# Tuning a minibinder against a VTC domain protein

The target is a VTC domain-containing protein from Candidatus Roizmanbacteria, and the binder is a helical minibinder of 82 residues.

Target sequence: MKTEYKYFIPRAISSFILANLKNFIISDPYSGEGGSYRVSSVYLETLNMTSYLDKLNGLSKRLKLRVRWYPSGTHLFNTLELKYKIYDKLVKKRFPVDTNTLKKILLNDHEQTGKDCSDGIQKFILLKKANAMYPFIRIDYIRRAYVGKVDKNVRITFDQDIRCCRYVDFQSLPTIPSLPSRSVIMEIKSHGYFPTWLTYIIKKYGLQRAAISKYVSSVQRLAYNSSLLIK

Starting binder: HEGKEIKKLKRIAKEVEKYVKENKEELKKSKDKNLPIIGELILEIAKEEYAEAKAEGDEDKGKDYAKEVSELLENLKKDLKE

In silico complex, binder last:
Amino acid sequence: MKTEYKYFIPRAISSFILANLKNFIISDPYSGEGGSYRVSSVYLETLNMTSYLDKLNGLSKRLKLRVRWYPSGTHLFNTLELKYKIYDKLVKKRFPVDTNTLKKILLNDHEQTGKDCSDGIQKFILLKKANAMYPFIRIDYIRRAYVGKVDKNVRITFDQDIRCCRYVDFQSLPTIPSLPSRSVIMEIKSHGYFPTWLTYIIKKYGLQRAAISKYVSSVQRLAYNSSLLIK
Amino acid sequence: HEGKEIKKLKRIAKEVEKYVKENKEELKKSKDKNLPIIGELILEIAKEEYAEAKAEGDEDKGKDYAKEVSELLENLKKDLKE
């Protein structure tokens, strides 16, 4: 059984939740010693906004391509990520990628499609080319990641300070808040039943599941912000 | 010893591999430019699901995976003919 729940909560509530969970969770071992780290992602899109519209409408044959890296010096690797619904099967793949190859993909320089790239990188590039996808928006946020101390099948993340921009280049940092600045997206992933300490906290704070997407929220925010600027 | 359903999944995985290899050039020429990549991903699914069911000795998973992979292959064949 695989479960993935999202919650949209005030930052103060996330702090209370973490305080209540301190004896049941530990920092994710791959996150480094700092407890929090920046996650940088570039989402690819078509000129017809196919990935956005498919997500919004819940359509089959969804394809999402994303590039991700970690500027804060974590133990986490850069990844090329694909999410592809093939007929009735959802495929999720993450492929490790070095920084130079990642930058070339963001520049649409695909000379790396030869035999020197892993099969996963080649598949990512071929899907990008087949769908004429380009780097569209960048979304950065600060993540805190935890795993259950005993219940290691449970992973909890808190994502805050979610900011976005139209992608320009690798160095341009996003400044536009995708969501209210004091909000947090809490996500729980489990490969089994929730332990009692987790169900207790959900009940205690009256947490309600949210169908929230950083990508959809960011696109909508950028459209609104652009309208205000154009006046 | 592999059970009946896991043996069936193995056979279907081999059918996927044969189909993708034998139709490699026709998949590349399809008007759906994703189709060759879809073929490769279906083959990966077939191999991964067989390996999982075999390692666990799980005949119920073997049965479910055999049905899933068969349906993926039939959809691929249908799309290639279009």

The site spans a helical stretch of the target (K123, L126, L127, A130, N131), neighbouring strands (including K61, Y84, I86, K89, V91, K93 and F95) and the loop residue Y87. All structures and binding outcomes here come from computation, not measurement.

Each step mutates the binder and compares the result with the template, the best design up to that point.

## Step 1: E40L/N75A

Binder E40, in helix 2, packs against target K123. Binder N75, in helix 3, touches target Y87 and forms a backbone hydrogen bond with it. Would E40L/N75A make the binder better?

Prediction: Probably, yes, and the pair enters the template. L40 still lies against K123, while A75 now meets target I86. The binder shifts, giving up some contacts with I86 and K89 as its D32 reaches target K61 and Y84. Nonpolar side chains may seat the helices better, but neither mutation can be credited alone.

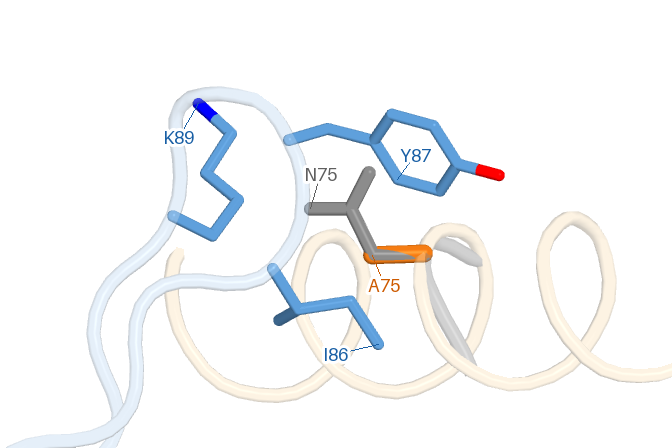
N75A near target I86, Y87 and K89, with the old binder laid onto the new pose, the old side chain gray, the new one orange and target residues blue. Here and below, any dashes link polar atoms that lie close in one sampled model; some don't hold up in repeat predictions, and the text doesn't count them.

## Step 2: L40R

Binder L40 rests against target K123. Should L40R be considered a gain-of-binding variant?

Prediction: No, the computed effect is neutral, and L40 stays. Arginine keeps the packing and adds a salt bridge to target D119, but brings its positive charge close to that of K123. Attraction and repulsion may cancel.

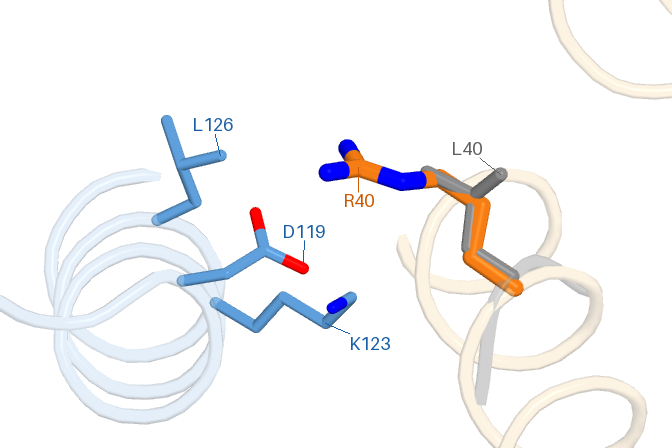
L40R with target D119, K123 and L126.

## Step 3: E71Y

Binder E71, in helix 3, lies along target K89 and forms a salt bridge with it. Is E71Y expected to be affinity-enhancing or affinity-reducing?

Prediction: It is expected to be strongly reducing, so E71 remains. Tyrosine touches target D88 instead, and the binder moves, pulling its D32 away from target K61 and Y84. Trading a charge partner for a bulky ring probably unsettles the whole arrangement.

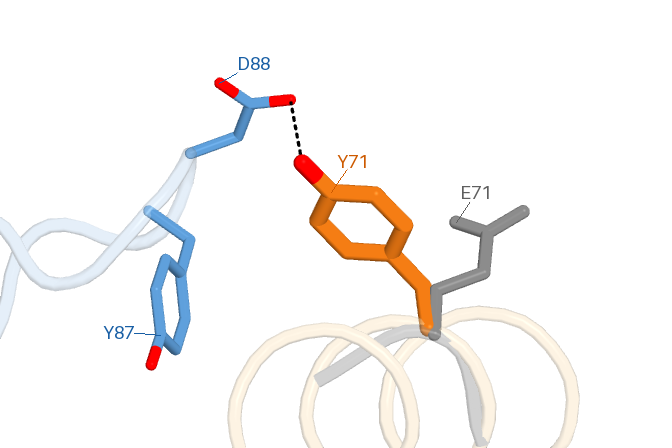
E71Y with target Y87 and D88, the old binder laid onto the new pose.

## Step 4: I42L

Binder I42, in helix 2, packs against target V91. Would the I42L variant bind less well than the template?

Prediction: Yes, far less well in the model, and I42 is kept. Leucine leaves V91 and only grazes target I86. The binder shifts, again costing its D32 the contacts with target K61 and Y84. The two side chains are equal in size but branch differently, so shape seems to matter here.

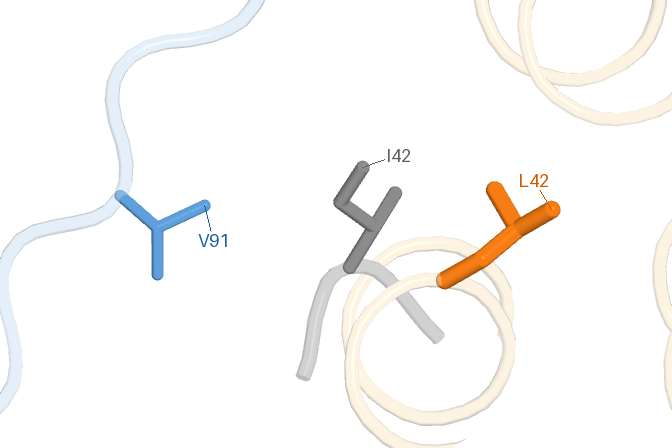
I42L with target V91.

## Step 5: D32L

Binder D32, in the loop before helix 2, touches target K61, forms a salt bridge with it and hydrogen-bonds to target Y84. What is the likely consequence of D32L for target engagement?

Prediction: Probably much weaker engagement, and the template is unchanged. The variant has no reliable modelled placement, so its contacts cannot be read. Leucine can make neither polar interaction, which plausibly removes an anchor for the loop.

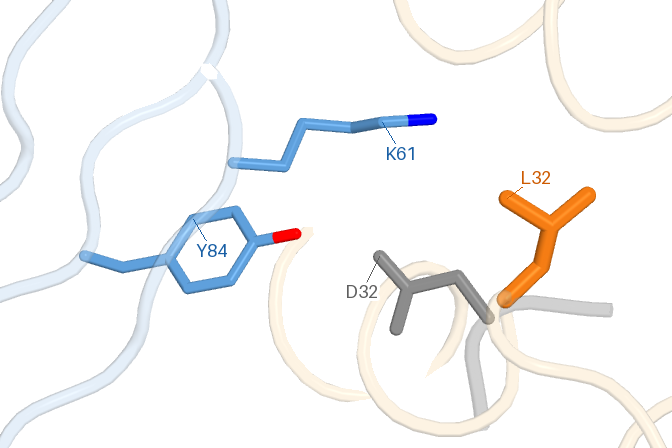
D32L with target K61 and Y84.

## Step 6: D79A

Binder D79, in helix 3, touches target K61, I86 and Y87, with a salt bridge to K61. Is there any binding benefit from D79A?

Prediction: Yes, a predicted benefit, and D79A joins the template. Alanine sits against I86 and Y87 and gains a backbone hydrogen bond with Y87. A small nonpolar residue probably suits this patch better than a carboxylate, which is costly to shield from water. Both binder positions 79 and 32 lose K61, so those salt bridges look dispensable.

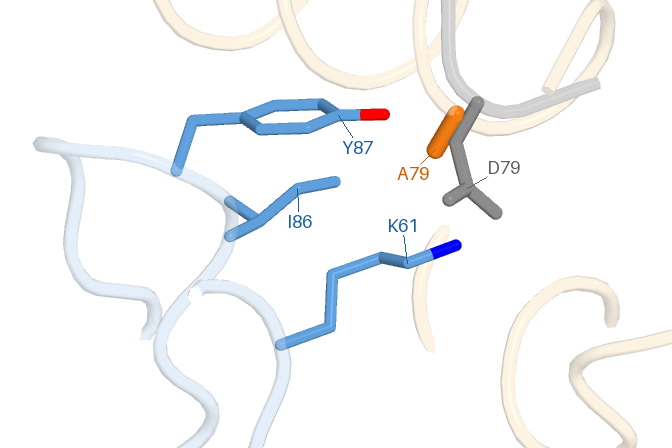
D79A with target K61, I86 and Y87.

## Step 7: K33S/A75P

Binder K33, in the loop, touches target A130 and N131 and hydrogen-bonds to the A130 backbone. Binder A75 rests on target I86. Would K33S/A75P improve the binder?

Prediction: Probably not; it looks worse, and neither mutation is kept. S33 makes no lasting contact. P75 touches target I86 and K89, but binder A79 loses its backbone hydrogen bond with target Y87. Proline may distort helix 3, although this step cannot separate the two mutations.

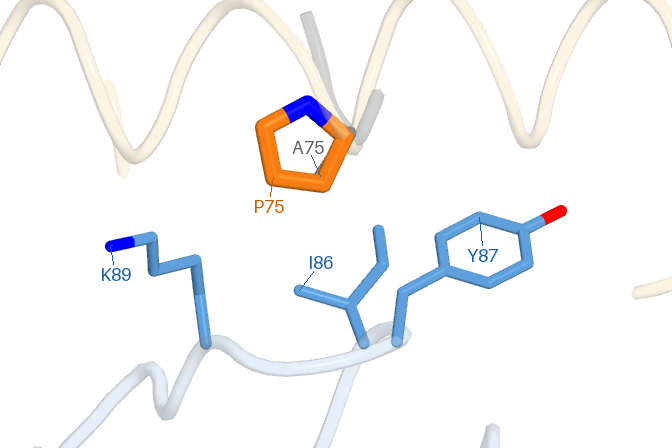
A75P with target I86, Y87 and K89.

## Step 8: E44Y

Binder E44, in helix 2, forms salt bridges with target K93 and K123. Should E44Y count as a gain-of-binding variant?

Prediction: No, it is predicted to lose a great deal of binding, so E44 stays. Tyrosine lies against target K93 and F95, the salt bridges vanish, and binder L41 loses touch with K93. A rigid, bulky ring may fit poorly between the lysines, though the contacts alone do not explain so large a drop.

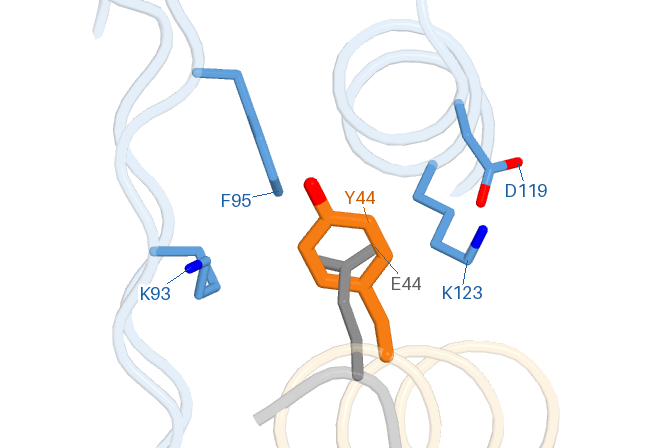
E44Y with target K93, F95, D119 and K123.

## Step 9: I37N

Binder I37, in helix 2, packs against target K123, L126 and L127. Is I37N expected to enhance or reduce affinity?

Prediction: It is expected to reduce it, and I37 remains. Asparagine reaches only L127, and binder L40 comes away from K123. A polar amide is probably a poor cover for this leucine-rich face of the target helix.

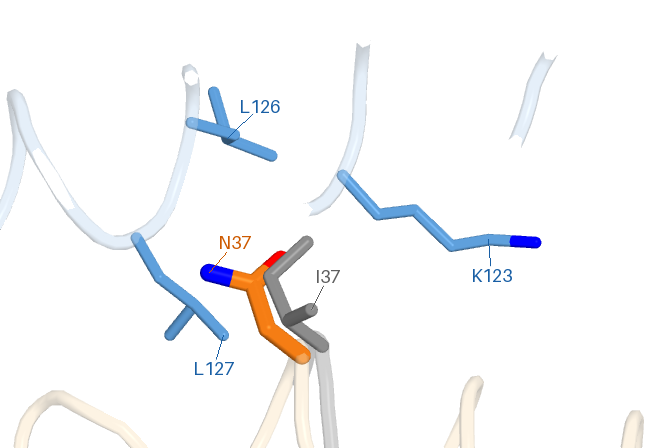
I37N with target K123, L126 and L127.

## Step 10: N34T

Binder N34, early in helix 2, touches target Y84 and L127 and hydrogen-bonds to target N131. Would the N34T variant bind less well than the template?

Prediction: Yes, less well as modelled, so N34 is retained. Threonine keeps only L127, and binder K33 loses its hydrogen bond to the backbone of target A130. The shorter, branched side chain seemingly cannot span Y84 and N131 as the amide does.

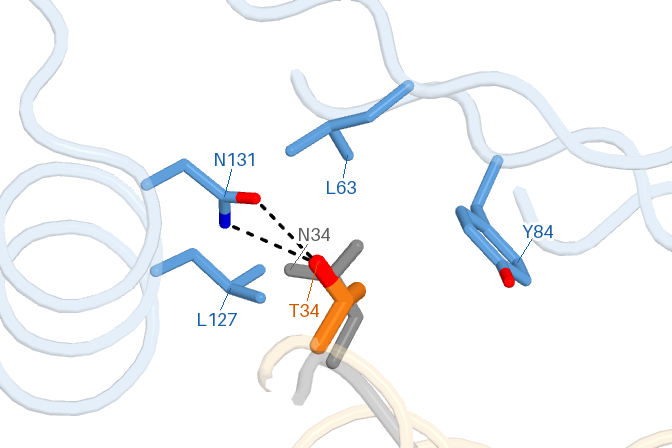
N34T with target L63, Y84, L127 and N131.

## Step 11: E44Q

Binder E44 still pairs its charge with target K93 and K123. What consequence does E44Q have for target engagement?

Prediction: Probably no change in engagement, and the template keeps E44. Glutamine only brushes target K93, F95 and K123, while binder L41 trades K93 for target V91. Since removing the charge costs little, the drop in step 8 more likely reflects tyrosine's ring than the missing salt bridges.

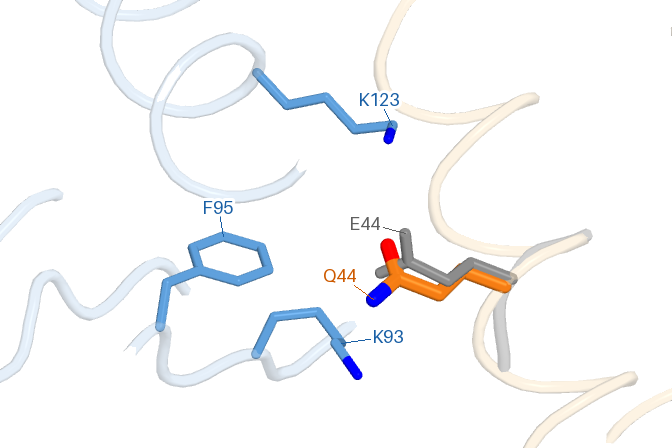
E44Q with target K93, F95 and K123.

## Step 12: E68P

Binder E68, in helix 3, has no persistent contact with the target in the current template. Does E68P bring any binding benefit?

Prediction: No benefit and no harm are predicted, so it is not adopted. Proline also stays clear of the target. It often disrupts helices, but is apparently tolerated at this spot outside the interface.

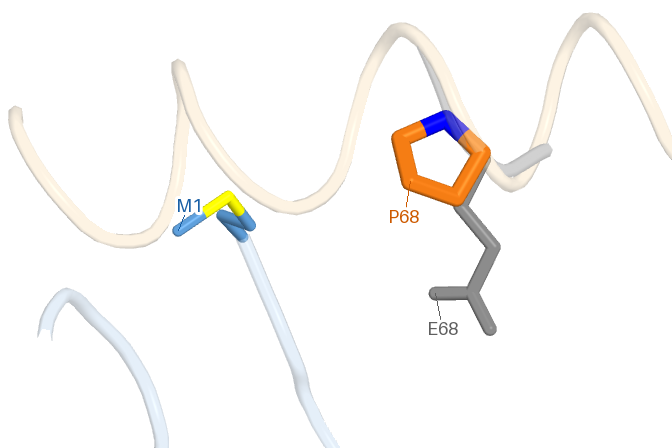
E68P with target M1.

## Step 13: K78R

Binder K78, in helix 3, leans on target Y87. Would K78R make for a better binder?

Prediction: Probably not; it looks unchanged, and K78 stays. Arginine leans on the same ring. Both side chains are long and positively charged, which probably makes them interchangeable here.

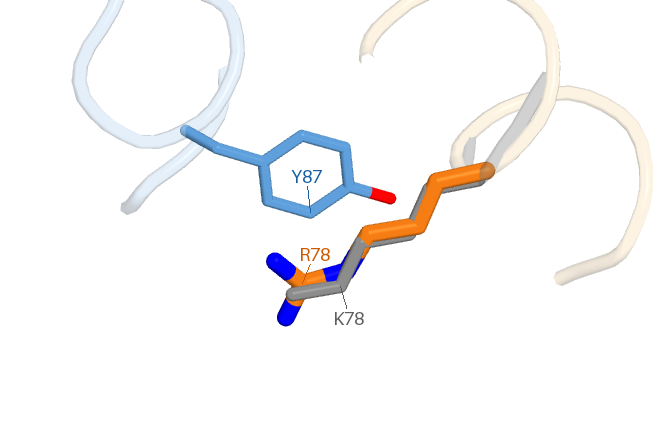
K78R with target Y87.

## Step 14: K33A

Binder K33 lies against target A130 and N131, with a hydrogen bond to the A130 backbone. Should K33A be considered a gain-of-binding variant?

Prediction: No, modelled binding is about the same, and K33 remains. Alanine holds none of these contacts, so they appear to contribute little. That points toward A75P as the trouble in step 7, although serine at position 33 is never tried alone.

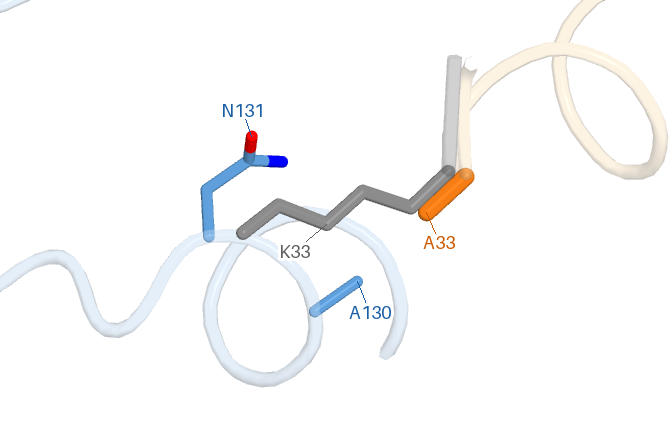
K33A with target A130 and N131.

## Step 15: E44R

Binder E44 sits between target K93 and K123, bridging to each. Is E44R expected to be affinity-enhancing or affinity-reducing?

Prediction: It is expected to be neither, and the template stands. Arginine comes near the like charge of K93, but touches target F95 and forms a salt bridge with target D119. Binder L41 again loses K93. Even reversed charge is tolerated, perhaps because a flexible side chain can find another partner.

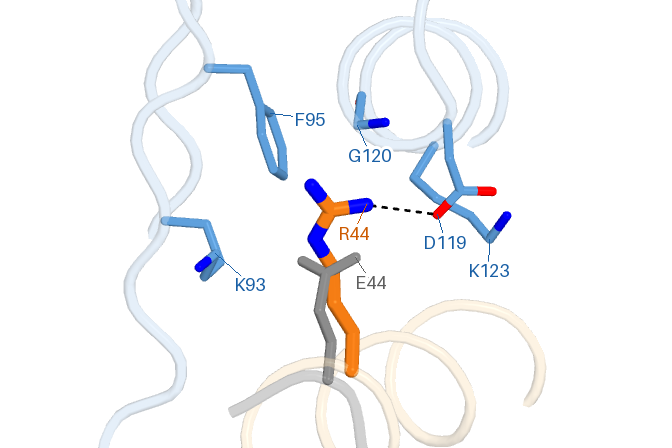
E44R with target K93, F95, D119, G120 and K123.

## Step 16: D32L/D64V

Binder D32 now has just its hydrogen bond to target Y84, and binder D64, in helix 3, grazes target M1. Would the D32L/D64V variant bind less well than the template?

Prediction: Yes, it is computed to bind far less well, and both mutations are dropped. L32 touches target K61 but cannot hydrogen-bond to Y84, V64 has no stable contact, and binder A79 loses its hold on target Y87. Given step 5, D32L is the likelier cause, though D64V may contribute.

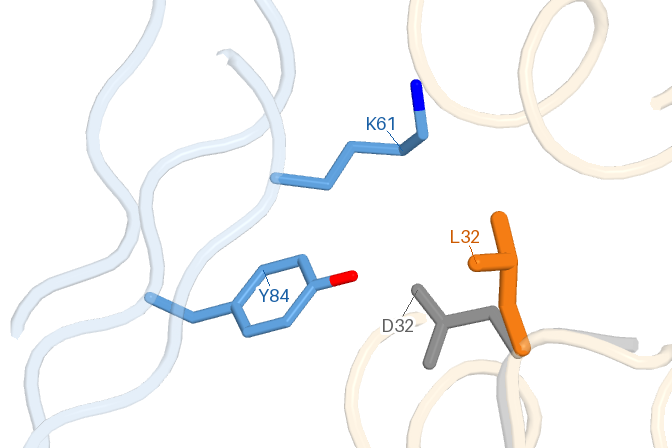
D32L with target K61 and Y84.

## Step 17: E71D/L72Y

Binder E71 packs on target K89 and pairs with its charge. Beside it, binder L72 lightly touches target I86, K89, L90 and V91. What is the consequence of E71D/L72Y for target engagement?

Prediction: Probably no change in engagement, so neither is carried forward. D71 preserves the salt bridge that tyrosine lost in step 3. Y72 settles against K89, L90 and V91 and hydrogen-bonds to the L90 backbone, while binder E44 loses its bridge to target K123. The added contacts bring no net gain, and opposing effects of the two mutations cannot be excluded.

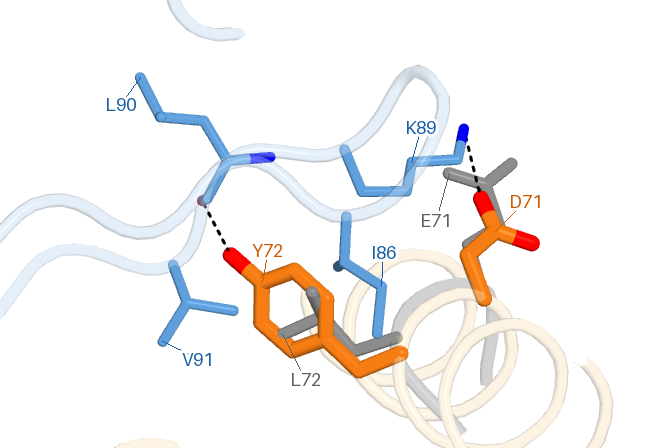
L72Y and E71D with target I86, K89, L90 and V91.

## Step 18: P36Y/E49F

Binder P36 and E49 both lie in helix 2, and neither keeps in contact with the target. Is there any binding benefit from P36Y/E49F?

Prediction: Neither benefit nor harm is predicted, and the template is left as it is. Neither ring finds a lasting partner, which probably explains the lack of effect.

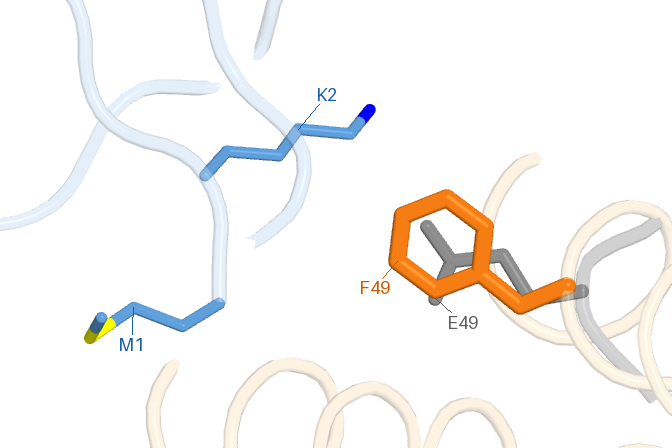
E49F with target M1 and K2.

## The final design

The best design carries E40L/N75A from step 1 and D79A from step 6. It is predicted to bind far better than the starting binder, with a confidently modelled interface.

Final binder: HEGKEIKKLKRIAKEVEKYVKENKEELKKSKDKNLPIIGLLILEIAKEEYAEAKAEGDEDKGKDYAKEVSELLEALKKALKE

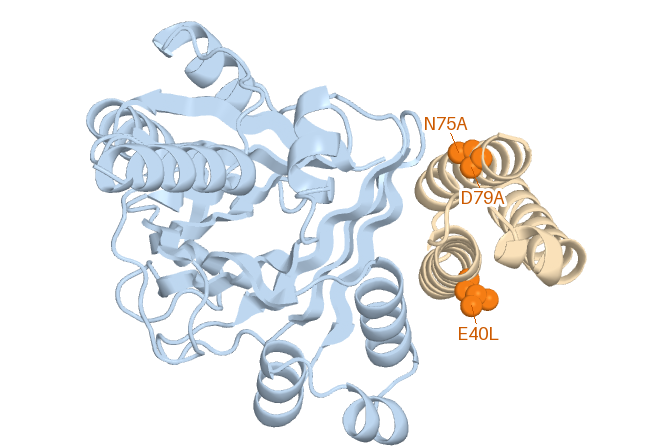
The whole final complex, with the target pale blue, the binder pale orange and the side chains of E40L, N75A and D79A as orange spheres.

## What this target wants from a binder

The predictions favor closely fitted nonpolar side chains along helix 2: binder I37 on target L126 and L127, and binder I42 on target V91, where even leucine fails to substitute. Binder I38, L41 and I45 extend this surface but are never varied. On helix 3, they favor small residues facing target I86 and Y87, with alanine at binder position 79 and, on evidence shared with E40L, at 75.

They also favor particular polar partners: binder D32 for target Y84, binder N34 for target N131, and an acidic residue at binder position 71 for target K89. Other salt bridges seem to matter less. Binder position 44 accepts glutamate, glutamine or arginine, and positions 33, 40 and 78 each tolerate an alternative.

The predictions argue against leucine at binder positions 32 and 42, threonine at 34, asparagine at 37, tyrosine at 44 or 71, and probably proline at 75. Aromatic rings placed away from the interface offer no expected gain.